# Mutating a minibinder against an ArsR-type helix-turn-helix protein

The surface covered by this binder was a mostly helical patch on an HTH arsR-type domain-containing protein, formed by one stretch near the start of the sequence shown and another near its end. Hydrophobic side chains from both stretches lay together, bordered by polar and charged ones. The binder had 81 residues and met the patch with its first two helices. All structures and changes in binding described here were predicted by computation, and none was measured.

Target sequence: MINQVDFFKCLSDQTRLNILKLVLNKQNICVCELTEQLELSQPKISRHLALLRTHGVLLDERKGQWVYYSLNPDLPVWALDILKVIENDESETRIKQQDQLFITTTCCD

Starting binder: NSEEEEEEREELKEAMVKFLKFYIKQLRELVNDEDGDEKEAKTYLRVLKLVLKIFAEEFGEEAAEEYIEEVKAIEKKMARQ

Structure prediction before any mutation:
Amino acid sequence: MINQVDFFKCLSDQTRLNILKLVLNKQNICVCELTEQLELSQPKISRHLALLRTHGVLLDERKGQWVYYSLNPDLPVWALDILKVIENDESETRIKQQDQLFITTTCCD
Amino acid sequence: NSEEEEEEREELKEAMVKFLKFYIKQLRELVNDEDGDEKEAKTYLRVLKLVLKIFAEEFGEEAAEEYIEEVKAIEKKMARQ
């Protein structure tokens, strides 16, 4: 169960916000894709992911050799409402057709 | 224990204030930048309005007044652009 303090702390960092935007858009994303998209080192990305997982914002799942991250579906309604605002703006604009870029090609396959 | 609950409540207030200040700063920078992303600014504005509603419900309208007025001023500036 995530507490409110940890949730607001998790969202008060630009790198973690950018990670969350990608996870919300893609639903299920691996570390190497996050590293590529954000142009940050894998240790930096992994540290932020560990914080998000430890506090219950994200879940991880190992699929073969790779770890994938997705949003924790058991987040309380107030947390989901905040995240939905972030997701809806991205979805409404459709600035990029993300399905064209990498759905069939991943560095994690 | 009521002392532990009061400490947790104060810690939440501090975390939410830091959150509000962080997002207000980001929103102000986007709005003041000629090349700022208008859609991202609207996203920050929506987040701020939602969190301010939660903050006011939890800690009272008086505690939230300062941030509400800041966000209103930024929103008014956005409408003039």
């Amino acid at each position: 169960m995530i507490n409110q303090v940890d949730f607001f702390k998790c969202l008060s960092d630009q790198t973690r916000l950018n990670i969350l935007k990608l996870v919300l858009n893609k639903q299920n994303i691996c570390v190497c894709e996050l590293t590529e998209q954000l142009e940050l080192s894998q240790p930096k990305i992994s540290r932020h992911l560990a914080l998000l997982r430890t506090h219950g914002v994200l879940l991880d799942e190992r699929k073969g050799q790779w770890v994938y991250y997705s949003l924790n579906p058991d987040l309380p309604v107030w947390a989901l409402d905040i995240l939905k605002v972030i997701e809806n703006d991205e979805s409404e604009t459709r600035i990029k057709q993300q399905d064209q870029l990498f759905i069939t090609t991943t560095c994690c396959d | 224990n009521s002392e532990e609950e009061e400490e947790e409540r104060e810690e939440l207030k501090e975390a939410m204030v830091k959150f509000l200040k962080f997002y207000i700063k980001q929103l102000r920078e986007l709005v003041n930048d000629e090349d700022g992303d208008e859609k991202e600014a609207k996203t920050y504005l929506r987040v701020l309005k939602l969190v301010l509603k939660i903050f006011a419900e939890e800690f009272g309208e008086e505690a939230a007044e300062e941030y509400i007025e800041e966000v209103k001023a930024i929103e008014k500036k956005m409408a003039r652009q």

Target residues are labelled as such throughout, and all others belong to the binder. In the starting model, helix 1 laid Leu12, Ala15, Met16 and Phe19 across a strip made of target Gln4, Val5, Phe8 and Leu11. Glu11 formed a salt bridge with target Lys9, while Phe22 and Tyr23 reached the region from target Leu11 to Leu17. Helix 2 set Val47, Leu50 and Val51 against target Phe8, Asp81, Ile82 and Val85, and added polar contacts through Glu40, Thr43 and Tyr44.

A script chose the mutations. Each step began from the best design so far, called the incumbent, and was judged against it.

Step 1. Gln26Arg changed a helix 1 residue that only grazed target Gln14. The prediction was that binding went up, and the variant became the incumbent. Arg26 formed a hydrogen bond to target Gln14. Arginine is longer than glutamine and carries several hydrogen bond donors at its tip, so it probably reached an amide that the original side chain could not engage well.

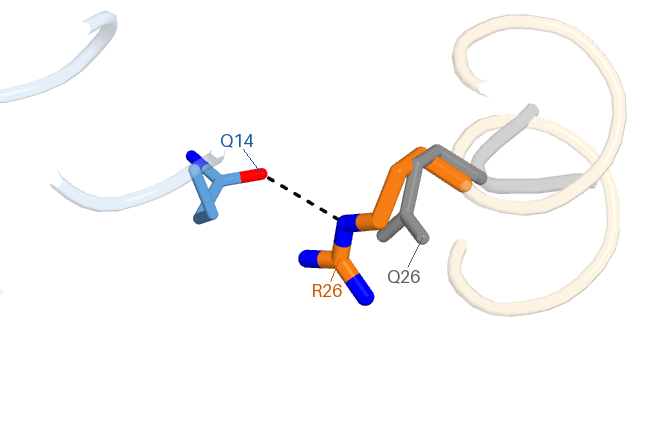
Gln26Arg is shown beside target Gln14, with the old side chain in gray, the new one in orange and the target residue in blue. Each close-up shows one of several predicted models, with close polar atoms joined by dashes; the discussion ignores those that don't recur across predictions.

Step 2. Phe22Thr replaced a helix 1 ring that lay against target Ser12, Asp13 and Gln14. The computed verdict was destabilizing for binding, so Phe22 stayed. Thr22 made no lasting contact with the target. A flat ring can cover a useful area even on a polar loop, and the short, branched threonine apparently could not span the gap.

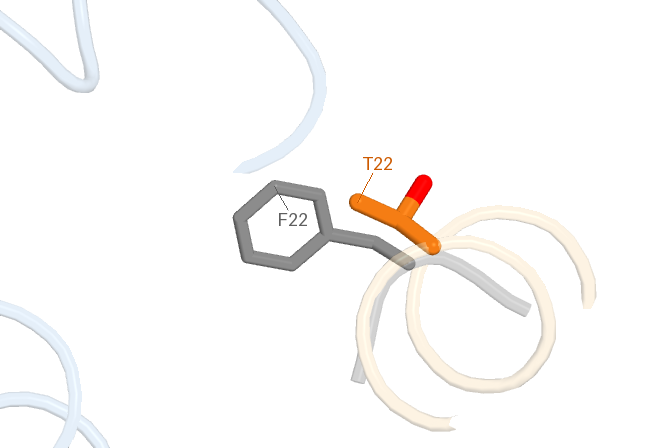
Phe22Thr is shown with the old binder laid onto the new pose and no target residue near enough to draw.

Step 3. Glu11Asn and Phe22Trp came together on helix 1. In the incumbent, Glu11 rested on target Val5 and Phe22 covered target Ser12 through Gln14. The variant's affinity was predicted to sink far below the incumbent's, and it was discarded. The binder could not be placed reliably on the target, so no new contacts could be read. Tryptophan may have been too bulky, but its effect could not be separated from that of Asn11.

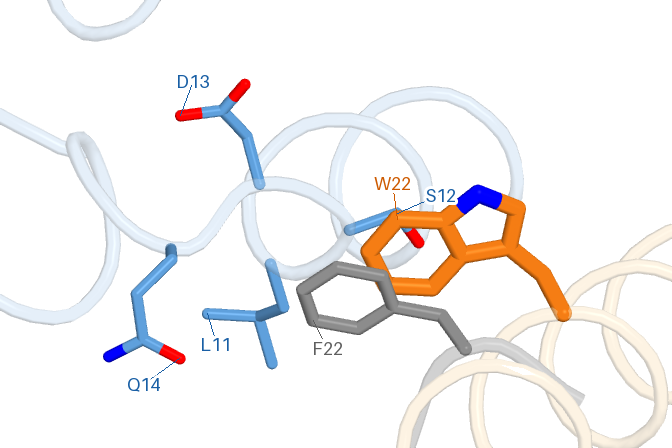
Phe22Trp is shown with target Leu11, Ser12, Asp13 and Gln14.

Step 4. Glu11Ala, on its own, shortened the side chain that rested on target Val5. The modelled call was that binding went down, and the incumbent stood. Ala11 had no steady contact with the target, so lost packing at this end of helix 1 was a plausible cause.

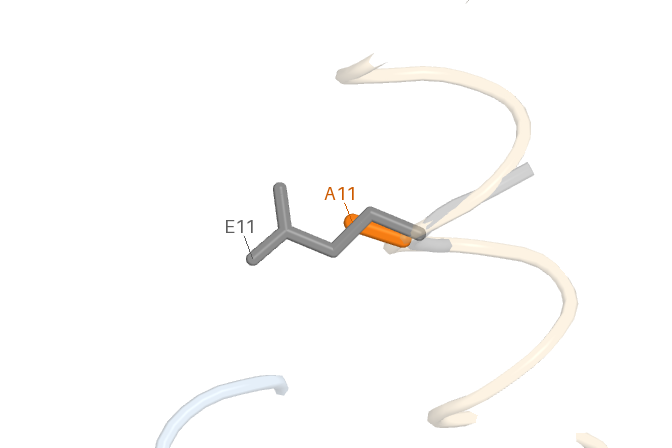
Glu11Ala is shown with the old binder superimposed on the new pose and no target residue within drawing distance.

Step 5. Lys42Gln and Leu50Lys altered helix 2, where Lys42 had no regular partner on the target and Leu50 sat against target Asp81 and Ile82. The pair was predicted to destabilize binding and was dropped. Gln42 also stayed clear of the target, while Lys50 lay along target Asp81, Ile82 and Val85 without forming a salt bridge. Bringing an unpaired charge against hydrophobic residues is usually costly, which made Lys50 the likelier cause, although it was not tested alone.

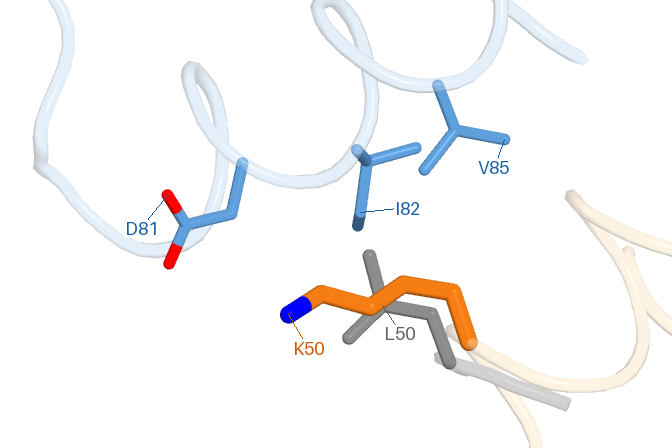
Leu50Lys is shown with target Asp81, Ile82 and Val85.

Step 6. Phe19Trp and Phe22Tyr enlarged two rings on helix 1. Phe19 had nestled against target Phe8 and Leu11, and Phe22 against target Ser12 through Gln14. Predicted affinity fell below that of the incumbent, which was retained. The binder shifted on the target, leaving Trp19 just brushing target Ile82 and Tyr22 hydrogen bonded to target Asp89 and Ser91. New salt bridges appeared elsewhere, but Glu11 and Ala15 left target Val5, and Leu12 left target Gln4. One or both larger rings probably fitted the original arrangement poorly, and the new contacts seemingly did not compensate.

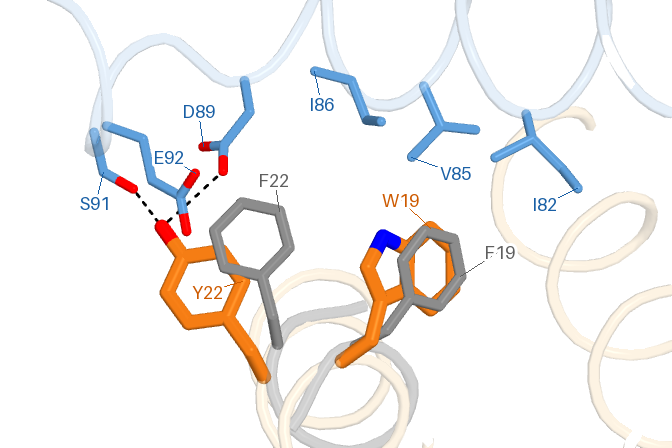
Phe19Trp and Phe22Tyr are shown with target Ile82, Val85, Ile86, Asp89, Ser91 and Glu92, with the old binder laid onto the new pose.

Step 7. Asp37Ser changed a loop residue that skimmed target Ser91, and Thr43Asn changed a helix 2 residue that leaned on target Asp89. The computed call was weaker binding, so neither was kept. Ser37 had no steady contact, Asn43 only grazed target Val85, Asn88 and Asp89, and Tyr44 no longer packed against target Leu17. Looser packing along helix 2 may explain the result, though either mutation could have contributed.

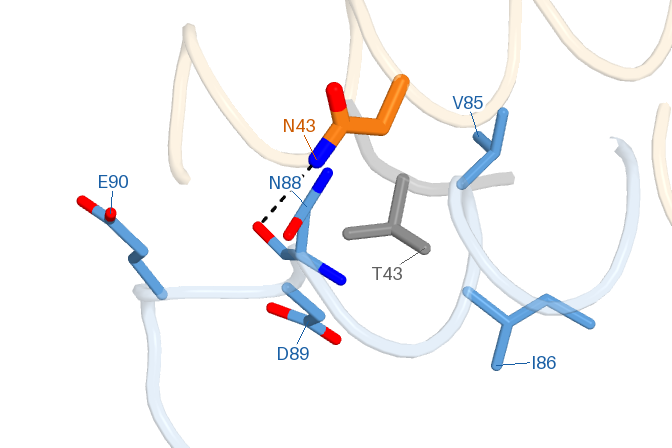
Thr43Asn is shown with target Val85, Ile86, Asn88, Asp89 and Glu90.

Step 8. Glu11Ala was paired with Ile54Met. Glu11 touched target Val5, while Ile54, on helix 2, made no consistent target contact. The predicted verdict was strongly stabilizing for binding, and both mutations entered the incumbent. Ala11 barely reached target Val5, but Met54 packed against target Trp78. Because Glu11Ala alone had been unfavorable in the same background, the gain could be attributed to Ile54Met. Methionine is long and flexible, and its sulfur sits well against aromatic rings, so it probably extended the hydrophobic interface to a surface that isoleucine could not reach.

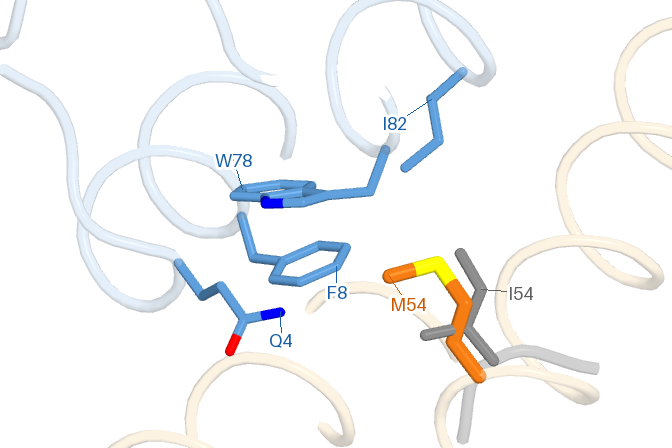
Ile54Met is shown with target Gln4, Phe8, Trp78 and Ile82.

Step 9. Lys18Asp reversed a charge on helix 1 that lay in faint contact with target Ser12, and Val47Leu lengthened a helix 2 residue seated on target Val85. Modelled affinity rose above the incumbent's, and both were carried forward. Asp18 remained marginal, and Leu47 only brushed target Ile82 and Val85. Tyr44 moved its hydrogen bond from target Lys21 to target Gln14, and Thr43 lost its packing against target Val85. These contacts did not clearly explain the gain or show which mutation produced it.

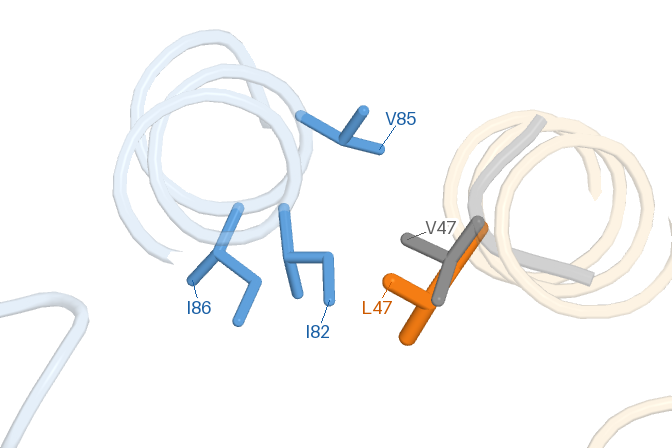
Val47Leu is shown with target Ile82, Val85 and Ile86.

Step 10. Tyr23His was combined with Leu50Lys. On helix 1, Tyr23 hydrogen bonded to the backbone of target Leu11 and touched target Leu17, while Leu50 on helix 2 met target Asp81 and Ile82. Binding was predicted to go down, and the incumbent held. His23 preserved both tyrosine contacts. Lys50 lay against target Asp81 and Val85, but neither it nor Val51 now packed on target Ile82. As in step 5, suspicion fell on lysine beside a hydrophobic surface, again without an isolating test.

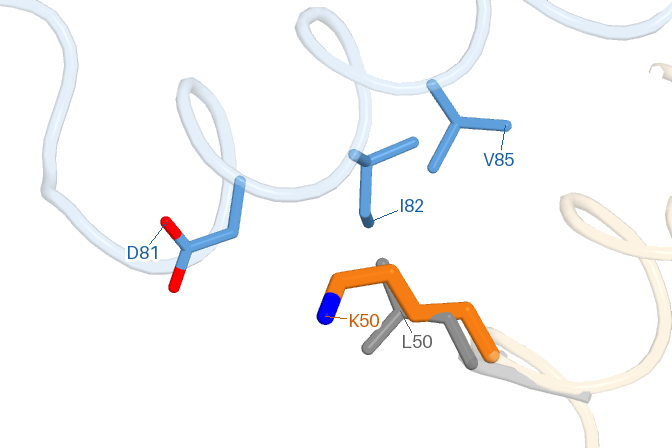
Leu50Lys is shown beside target Asp81, Ile82 and Val85.

Step 11. Phe22His exchanged the ring covering target Ser12 through Gln14 for a smaller, more polar one. The computed verdict was neutral for binding, and Phe22 remained. His22 packed only against target Ser12, and a salt bridge between Lys39 and target Glu90 disappeared. Taken with the threonine result, this suggested that a flat ring of modest size mattered more here than strong hydrophobicity.

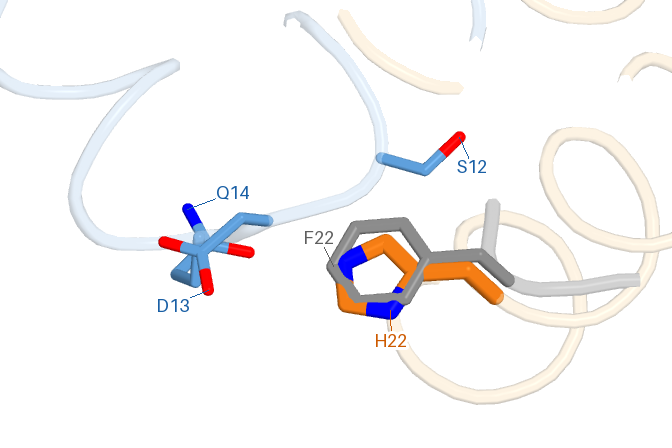
Phe22His is shown with target Ser12, Asp13 and Gln14.

Step 12. Arg26Asp and Arg46Tyr replaced two arginines. Arg26 hydrogen bonded to target Gln14, whereas Arg46, on helix 2, lightly touched target Val85 and Asn88. The variant's expected affinity dropped below the incumbent's, so both arginines stayed. Asp26 merely grazed target Gln14, as Tyr46 did target Val85. Losing the hydrogen bond gained in step 1 was a reasonable explanation, though Tyr46 may have played a part.

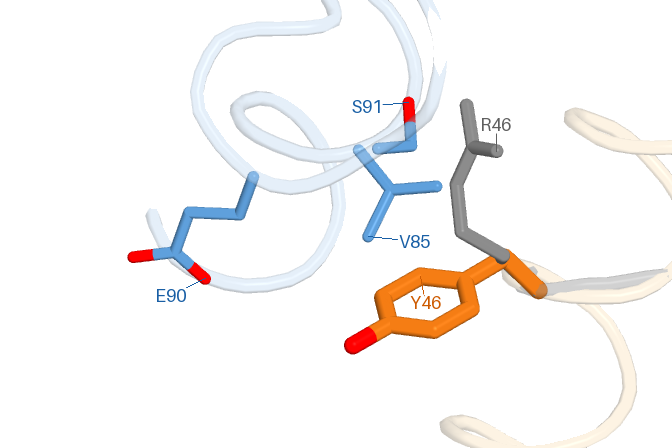
Arg46Tyr is shown with target Val85, Glu90 and Ser91, with the old binder overlaid on the new pose.

Step 13. Tyr23Arg and Tyr44Arg changed one tyrosine on each helix. Both rings lay against target Leu17, with Tyr23 hydrogen bonded to the backbone of target Leu11 and Tyr44 to target Gln14. The modelled call was that binding fell steeply, and the variant was set aside. No dependable placement of the binder emerged, so contacts offered no explanation. Two positive charges may have been poor substitutes for the rings covering that leucine, but their separate costs were unknown.

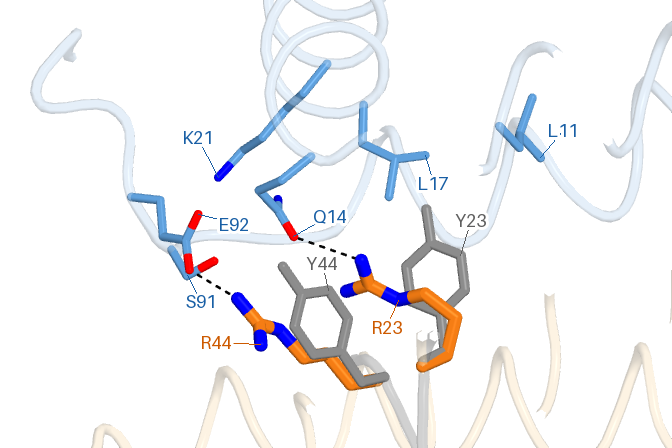
Tyr23Arg and Tyr44Arg are shown with target Leu11, Gln14, Leu17, Lys21, Ser91 and Glu92.

Step 14. Thr43Tyr put a large ring on helix 2 where threonine had rested against target Asp89. The change was predicted to destabilize binding and was not adopted. Tyr43 reached target Lys21, Ile86 and Asp89, and Leu47 settled onto target Val85. However, Leu50 lost target Asp81, Val51 lost target Ile82, and Lys39 lost its salt bridge to target Glu90. The ring may have made its own contacts at the expense of the fit along the rest of the helix.

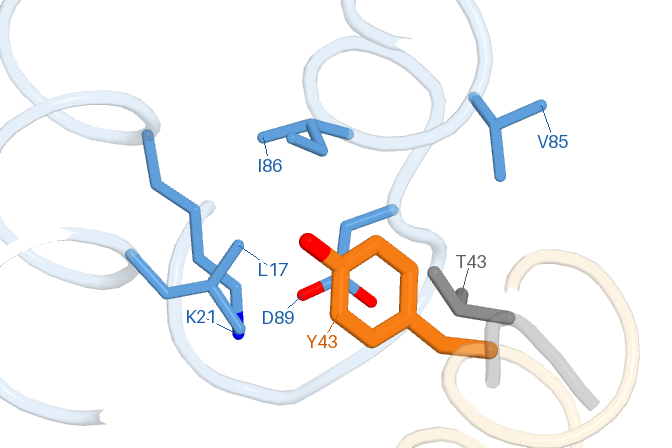
Thr43Tyr is shown with target Leu17, Lys21, Val85, Ile86 and Asp89.

Step 15. Asp18Gln removed the charge from a helix 1 residue that scarcely touched target Ser12. Predicted affinity stayed about level with the incumbent's, and Asp18 was kept. Gln18 was equally peripheral. Leu47 gained packing against target Val85, while Lys39 lost its packing against target Glu90 and Tyr44 its hydrogen bond to target Gln14. A negative charge at position 18 thus seemed unnecessary, leaving either Leu47 or the removal of lysine as a possible source of the gain in step 9.

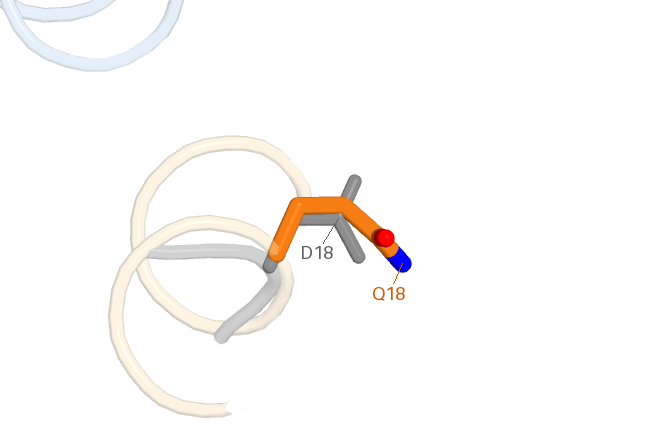
Asp18Gln is shown with no target residue close enough to draw.

Step 16. Leu50Val shortened the helix 2 side chain lying against target Asp81 and Ile82. The computed call was that binding was roughly flat, so Leu50 stayed. Val50 packed against target Val85 instead, Val51 lost target Ile82, and Glu40 gained a hydrogen bond to target Gln14. Similar losses at target Ile82 had occurred in step 10, so any penalty from Lys50 more likely came from its charge than from those missing contacts.

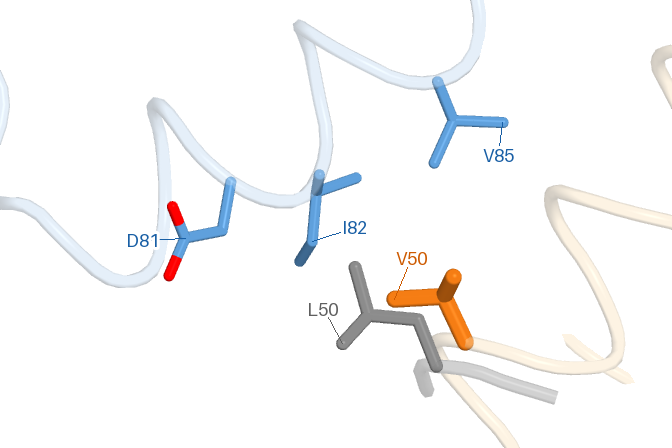
Leu50Val is shown with target Asp81, Ile82 and Val85.

Step 17. Phe19Leu replaced the helix 1 ring that met target Phe8 and Leu11 with an aliphatic side chain. The predicted verdict was neutral for binding, and the incumbent was unchanged. Leu19 kept both partners and added target Ser12. Elsewhere, gains such as Leu47 against target Val85 and Ile86 came with losses such as Tyr23 against target Leu17 and Val51 against target Phe8. The position appeared to need a hydrophobic side chain of suitable size, which did not have to be aromatic.

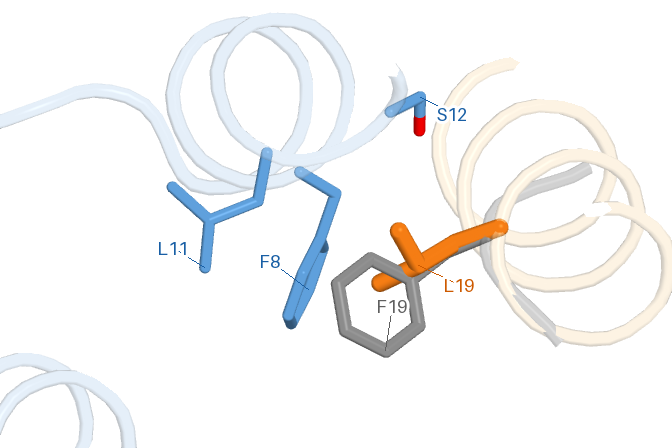
Phe19Leu is shown with target Phe8, Leu11 and Ser12.

The best design overall was the incumbent established in step 9, carrying Glu11Ala, Lys18Asp, Gln26Arg, Val47Leu and Ile54Met. It was predicted to bind far better than the starting design, and its interface was modelled with confidence.

Final binder: NSEEEEEEREALKEAMVDFLKFYIKRLRELVNDEDGDEKEAKTYLRLLKLVLKMFAEEFGEEAAEEYIEEVKAIEKKMARQ

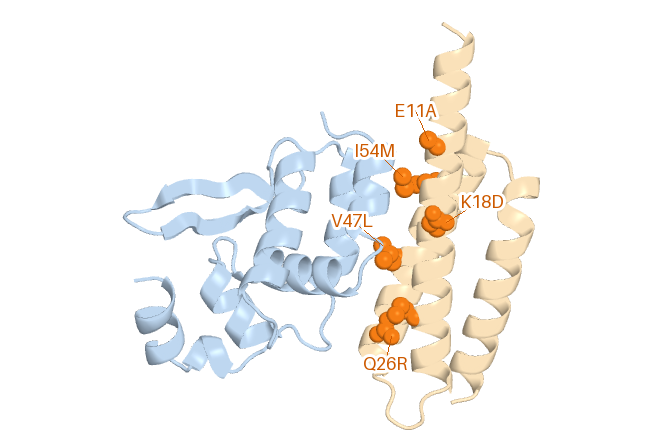
The final complex is shown with the target in pale blue, the binder in pale orange and the side chains that differ from the start as orange spheres.

The predictions favored a binder that covered target Val5, Phe8, Leu11, Trp78 and Ile82 with hydrophobic side chains. Leu12, Ala15, Met16 and Phe19 did this from helix 1, and Leu50, Val51 and Met54 from helix 2. The clearest gain came from a long, flexible methionine at position 54, which packed against target Trp78 and Ile82 in the final model. Leucine served about equally well at position 19, as did valine at position 50.

Around that patch, the predictions favored a modest ring at position 22, arginine at position 26 to reach target Gln14, and a compact threonine at position 43. The best design also kept Tyr23 and Tyr44, which combined hydrogen bonding with packing against target Leu17, and salt bridges from Lys39 and Glu40 to target Glu90 and Lys21, respectively.

The single mutations that the predictions argued against were threonine at position 22, tyrosine at position 43 and alanine at position 11 on its own. With less certainty, because the evidence came from paired mutations, they also disfavored larger rings at positions 19 and 22, lysine at position 50, aspartate at position 26, and arginines in place of Tyr23 and Tyr44.